# Substitutions in a minibinder against peptidylprolyl isomerase

The target is a eukaryotic peptidylprolyl isomerase.

Target sequence: MIRGHFPVHQRPPVSLPWPHPCVVKTYYSTMGVTIEKITSGDGVNFPKKGDKVTIHYVGTLKADGKKFDSSRDRNEPFETKIGVGKVIRGWDEGVPQLSLGEKARLIITSDYGYGGGGYPPVIPAHADLIFEVELLKIN

Starting binder sequence: DVRAKLERALREVEANFLRKKEEARREGRDVEVFKQFMRNLRGAYKEVILRKYNAESEENRRFVEGRLDEIIAQ

The two are predicted to dock like this:
């Protein structure tokens, strides 16, 4: 049984009669982060506030798709405590919604990212961000 | 001239870096994680700055690289 815990923005394409691997995306949105599932995780193990997470990510600017950072380019996963303000708010709110092994796209408004200051000229002021993340490990 | 423009751009990067570092400290975020994030952005900073001022000579590349390393080490 699937509970309707997702936001009102979960809408599969009307032209497809049943979930198809290439056309069905699950959307989940809070104020400032929208989650597009790419590859399901285990559906059971979710990070809790204060957990250490290990993540591969690729960060791009939403406006033009320009990559500004990638742990994959360095072949070195990123480790952090989640839910405690050590990373941008879009991660703190988005990553706990991923299960272990999940790959997802986090679409993050600037106020949940690097804000009005940014890191010019690389990350402009008020930049919306897209992070493609993969949750590799919890604790 | 070009070098003066590069120096001004890098001073602005430095001012922003120091502001963000202090912000991270005040908010309880790990300053070393912040500095590693800045190291990850180093290549992008270099290329964007050099391209913006049409300053891609080897001398200017080394100047920008050296200044970015100094900034991030703070």
């Amino acid at each position: 049984m699937i509970r309707g815990h997702f936001p009102v923005h979960q809408r599969p394409p009307v032209s497809l009669p049943w979930p198809h691997p290439c056309v069905v995306k699950t959307y989940y949105s809070t104020m400032g982060v929208t989650i597009e599932k790419i590859t399901s995780g285990d559906g059971v193990n979710f990070p809790k506030k204060g957990d250490k997470v290990t993540i591969h990510y690729v960060g791009t600017l939403k406006a033009d798709g320009k990559k500004f950072d990638s742990s994959r380019d360095r072949n070195e996963p990123f480790e952090t405590k989640i839910g405690v303000g050590k990373v941008i708010r879009g991660w703190d709110e988005g990553v706990p919604q991923l299960s272990l092994g999940e790959k997802a796209r986090l679409i993050i408004t600037s106020d949940y990212g690097y804000g009005g200051g940014g890191y010019p000229p690389v990350i402009p002021a008020h930049a919306d961000l897209i992070f493609e993340v993969e949750l590799l490990k919890i604790n | 001239d070009v070098r003066a423009k590069l120096e001004r751009a890098l001073r602005e990067v430095e001012a922003n870096f120091l502001r963000k570092k202090e912000e991270a400290r005040r908010e309880g975020r790990d300053v070393e994680v912040f500095k590693q994030f800045m190291r990850n952005l180093r290549g992008a900073y270099k290329e964007v700055i050099l391209r913006k001022y049409n300053a891609e000579s080897e001398e200017n590349r080394r100047f920008v690289e050296g200044r970015l390393d100094e900034i991030i080490a703070q």

All structures and binding effects here are model predictions, so experiments could disagree.

## 1. R51E

R51E is predicted to stabilize the complex. Binder R51, on helix 2, has no steady target contact, whereas E51 forms a salt bridge with target K66. Reversing the charge near a lysine probably turns a mild repulsion into an attraction. This mutant becomes the parent sequence, on which further substitutions are made.

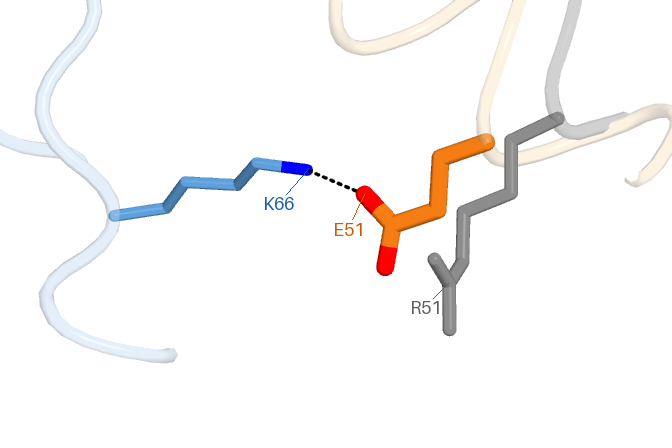
R51E near target K66, with the old side chain gray, the new one orange and target residues blue. In every panel, a dashed line is a polar contact in that particular model; the text counts only contacts that most of the models share.

## 2. Y45L

With Y45L, predicted binding goes down sharply. Binder Y45, on helix 2, hydrogen-bonds to the backbone of target Y119 and rests against the target's Y119, P121 and V122 loop residues. The mutant cannot be placed confidently on the target. Leucine keeps the hydrophobicity but lacks the ring and hydroxyl, so being nonpolar is apparently not enough.

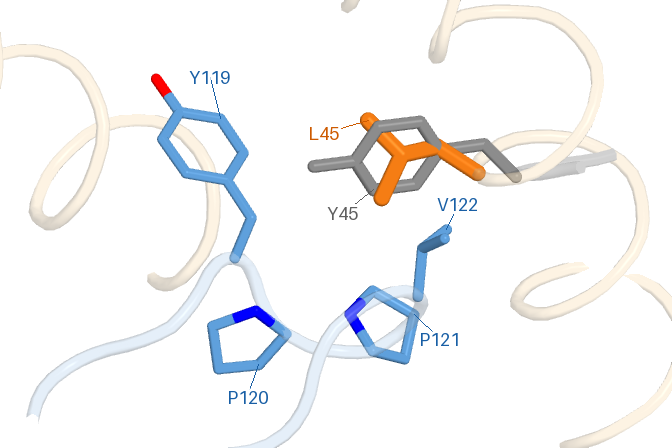
Y45L beside target Y119, P120, P121 and V122.

## 3. F37V and Y45K

For the F37V/Y45K mutant, the modelled interaction suffers badly. In the parent sequence, F37 on helix 2 lies against target Y114 and Y119, while Y45 holds the neighboring loop. Without both aromatics, no reliable binding mode emerges. Losing Y45 could be enough, judging by Y45L, but the two effects cannot be separated.

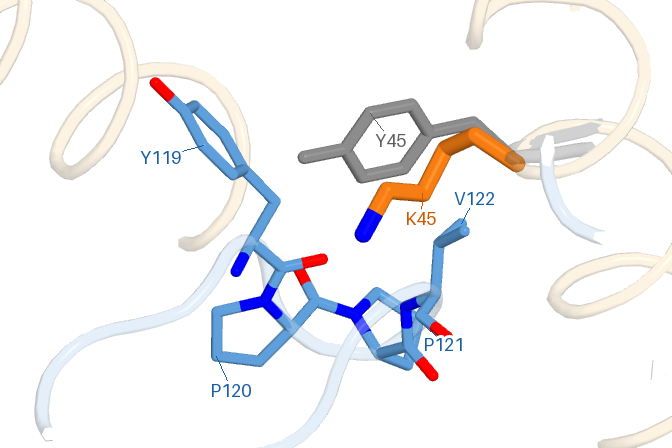
Y45K laid onto the parent's pose, with target Y119, P120, P121 and V122.

## 4. Y45V and V48L

In the model, Y45V with V48L appears to compromise binding severely. Binder V48 sits a helical turn from Y45, and both touch target P121. The mutant's placement is uncertain. Valine is probably too short to replace the tyrosine, and a longer side chain at 48 does not rescue it.

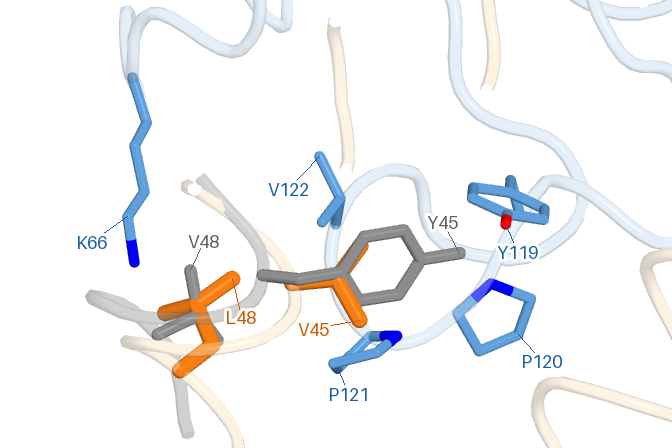
Y45V and V48L with target K66 and Y119 through V122.

## 5. K20L

Carrying K20L, the binder forms a predicted interaction much weaker than that of the parent sequence. Binder K20, on helix 1, hydrogen-bonds to the backbone of target G118 and leans on target Y119. Leucine contacts target G117, G118 and Y119 but cannot make that bond. Binder N16 and Y45 gain contacts with target P120, to no avail. The exposed loop backbone seems to need a polar partner here.

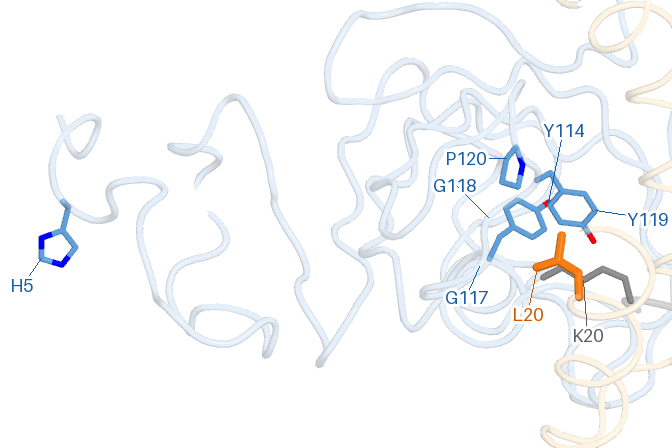
K20L near target Y114 and G117 through P120.

## 6. N16Y

N16Y is predicted to destabilize the complex greatly. Binder N16, on helix 1, only grazes target G118, Y119 and P120. Tyrosine presses against them and hydrogen-bonds to the backbone of target G117 and G118, while binder Y45 gains contacts with target P120. However, binder K20 loses its bond to target G118. That echoes K20L and may explain the drop despite the added contacts.

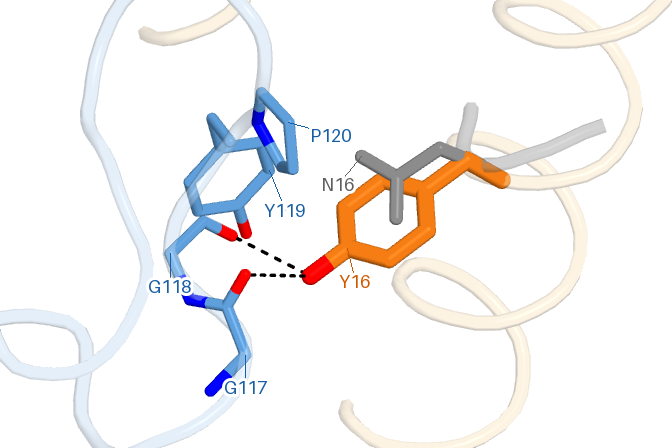
N16Y beside target G117, G118, Y119 and P120.

## 7. L41Y

With L41Y, computed binding falls steeply. Binder L41, in the middle of helix 2, nestles against target F68 and Y119. The mutant has no dependable bound structure, plausibly because a long, rigid ring with a polar tip fits poorly between these aromatics.

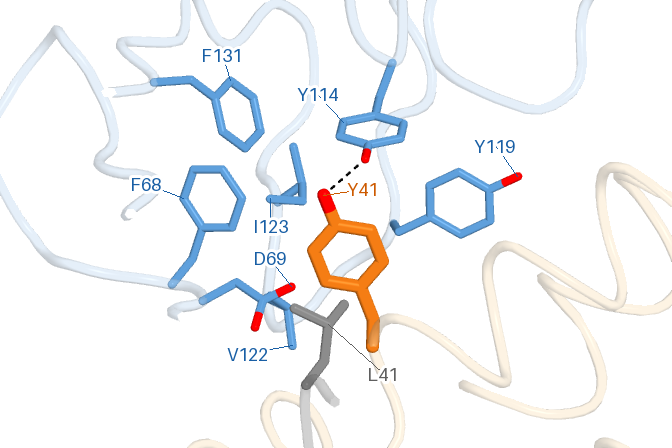
L41Y among target F68, D69, Y114, Y119 and nearby residues.

## 8. L41F

The predicted interaction between the target and the L41F mutant suffers heavily. Again, no confident arrangement replaces leucine's contacts with target F68 and Y119. Since phenylalanine has no hydroxyl, ring size or shape is the likelier problem for both substitutions.

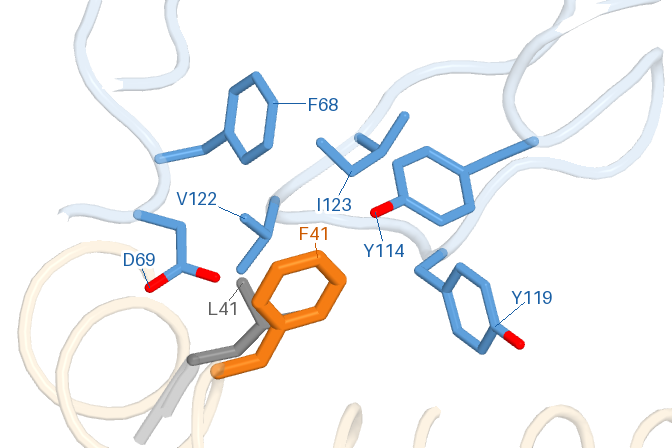
L41F among target F68, D69, Y114, Y119, V122 and I123.

## 9. Y45F and E51D

Together, Y45F and E51D appear to compromise modelled binding severely, leaving the binder's position unresolved. Phenylalanine removes the hydroxyl available to the backbone of target Y119, and aspartate shortens the reach toward target K66. Both changes look conservative, but polar contacts depend on precise geometry. Either or both could be responsible.

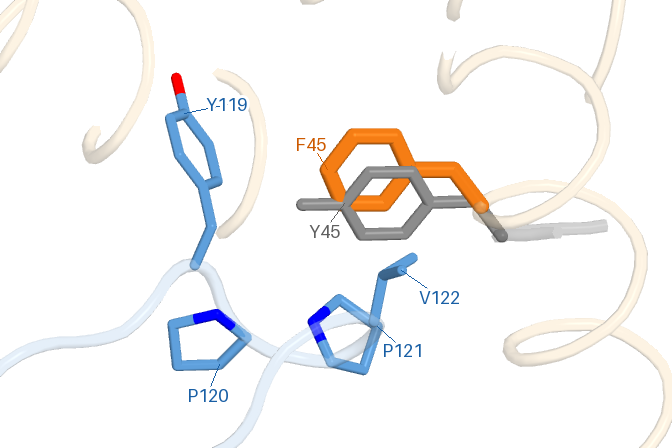
Y45F beside target Y119, P120, P121 and V122.

## 10. F34M

Carrying F34M, the binder roughly matches the parent sequence in predicted binding. Binder F34, on helix 2, rests on target Y119, which methionine only brushes. New contacts from binder N16 to target P120 and binder F37 to target I123 may compensate. The ring seems dispensable, but the substitution is not kept.

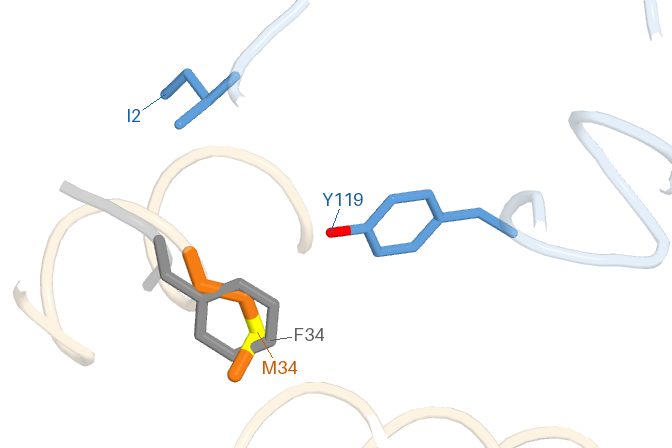
F34M with target I2 and Y119.

## 11. Y45V and V48Q

Y45V with V48Q is predicted to destabilize the complex greatly, and no trustworthy placement results. The binder gives up the tyrosine's hold on target Y119, P121 and V122, while a polar glutamine replaces the valine against target P121. Y45V fares poorly with either partner at 48, which points toward the missing tyrosine.

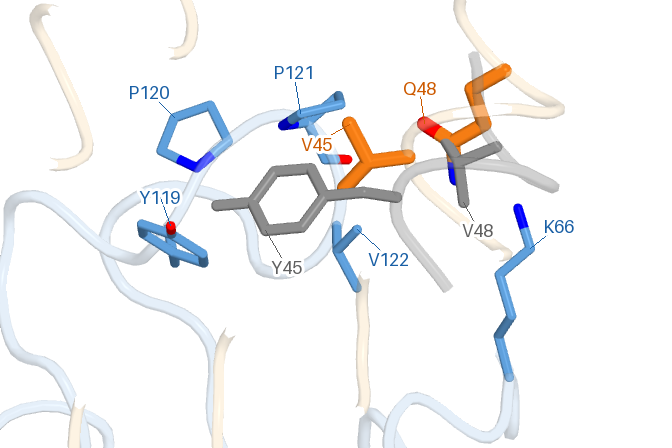
Y45V and V48Q with target K66 and Y119 through V122.

## 12. F37I and A44T

With F37I and A44T, both on helix 2, predicted binding goes up. Binder I37 keeps phenylalanine's contacts with target Y114 and Y119. Binder A44 touches target F68 and V122; threonine retains the V122 contact and hydrogen-bonds to the F68 backbone.

Elsewhere, binder D30 gains a salt bridge with target K86, and binder V33 meets target K86 and V87. Binder F34 and N40 ease away from target Y119 and R74, respectively, and binder E51 loses its bridge to target K66. The new polar contacts plausibly help, but neither substitution can be credited alone. Both join the parent sequence.

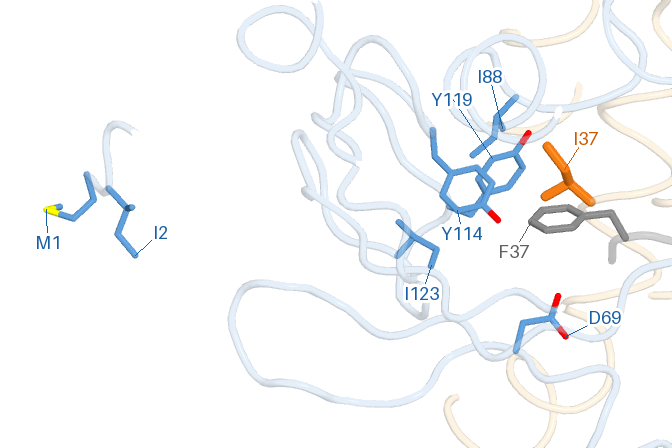
F37I among target I88, Y114, Y119, I123 and nearby residues.

## 13. I37L and M38F

For the I37L/M38F mutant, the computed interaction suffers badly. On helix 2, binder residue 37 trades target Y114 and Y119 for V87 and I88, while residue 38 stays against target Y119. Binder F34 regains target Y119, but binder D30, V33 and Q36 lose their respective contacts with target K86, V87 and F78. Altered branching or added bulk may shift the helix unfavorably.

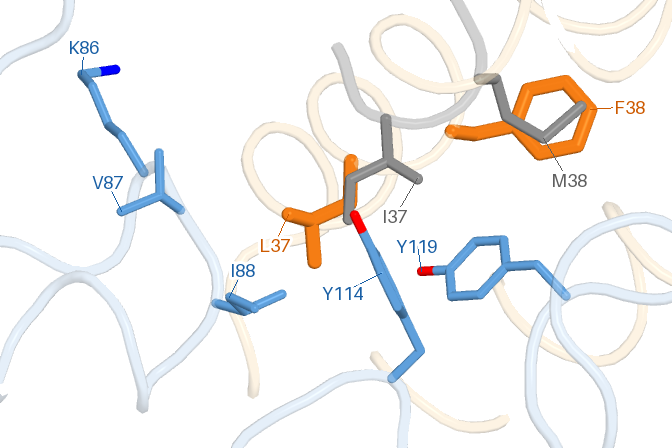
I37L and M38F with target K86, V87, I88, Y114 and Y119.

## 14. F34V

In the model, F34V appears to boost binding. Both side chains only skim target Y119, so direct contacts do not explain the gain. Binder K20 now also lies against target G118, suggesting a subtle adjustment nearby. V34 enters the parent sequence.

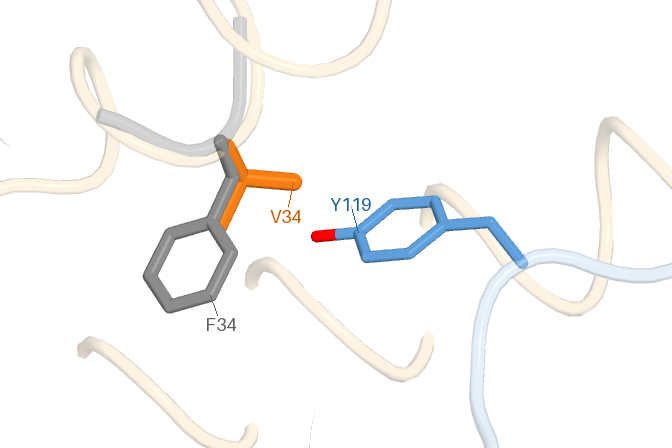
F34V beside target Y119.

## 15. N40W

Carrying N40W, the binder is expected to bind much more weakly than the parent sequence. Binder N40, on helix 2, sits loosely near target Y57, D69, R74 and F78. Tryptophan contacts target F78 and V87, but binder L41 loses target F68. A bulky ring in this partly polar spot may disturb its neighbor's fit.

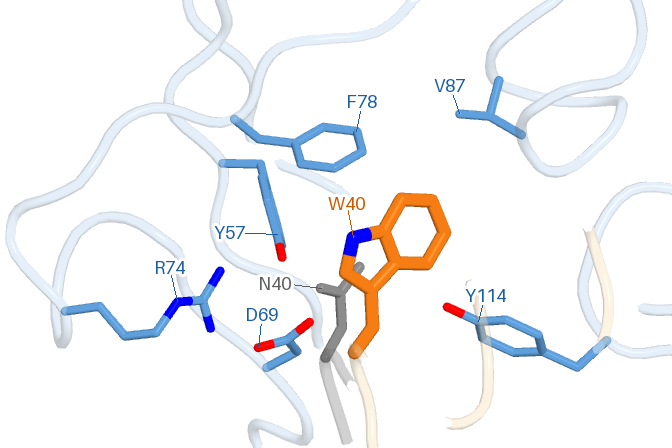
N40W among target Y57, D69, R74, F78, V87 and Y114.

## 16. V34M

V34M is predicted to destabilize the complex, so V34 stays. Both residues make only glancing contact with target Y119, leaving the cause unclear. The result does agree with the earlier ordering, in which methionine resembles phenylalanine and valine outperforms phenylalanine.

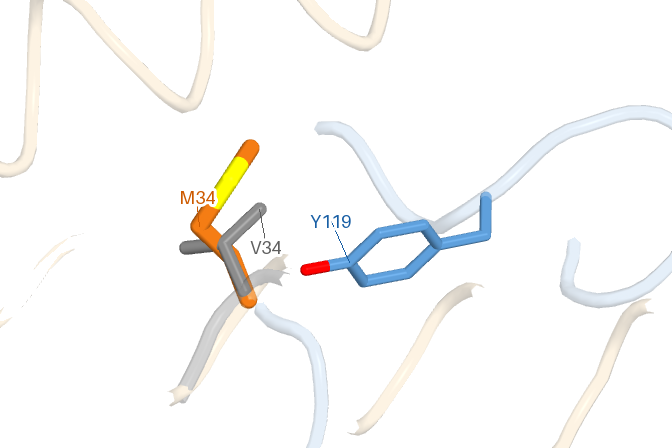
V34M beside target Y119.

## What this target wants from a binder

The best design carries F34V, F37I, A44T and R51E. Its modelled interface is confident, and its predicted binding is far better than the starting binder's.

Final sequence: DVRAKLERALREVEANFLRKKEEARREGRDVEVVKQIMRNLRGTYKEVILEKYNAESEENRRFVEGRLDEIIAQ

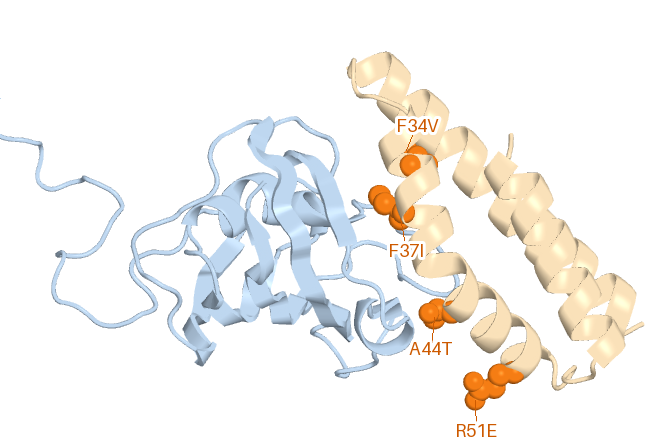
The final complex, with the target pale blue, the binder pale orange and side chains differing from the start as orange spheres.

The predictions favor a binder that surrounds target Y119 with hydrophobic surface while hydrogen-bonding to the backbone of its loop. Binder K20 and Y45 have the clearest support in that bonding role, with N16 alongside. Binder position 41 prefers leucine to an aromatic ring, and I37, M38 and V48 extend the nonpolar face.

They also favor valine at binder position 34 and the pairing of I37 with T44, whose small polar side chain reaches the backbone of target F68. Acidic residues near target lysines seem useful, although the final salt bridge comes from binder D30 rather than E51.

The changes to avoid in the binder, by these predictions, are replacing Y45, removing the hydrogen-bond donor at 20, combining I37L with M38F, and placing bulky aromatics at 16, 40 or 41.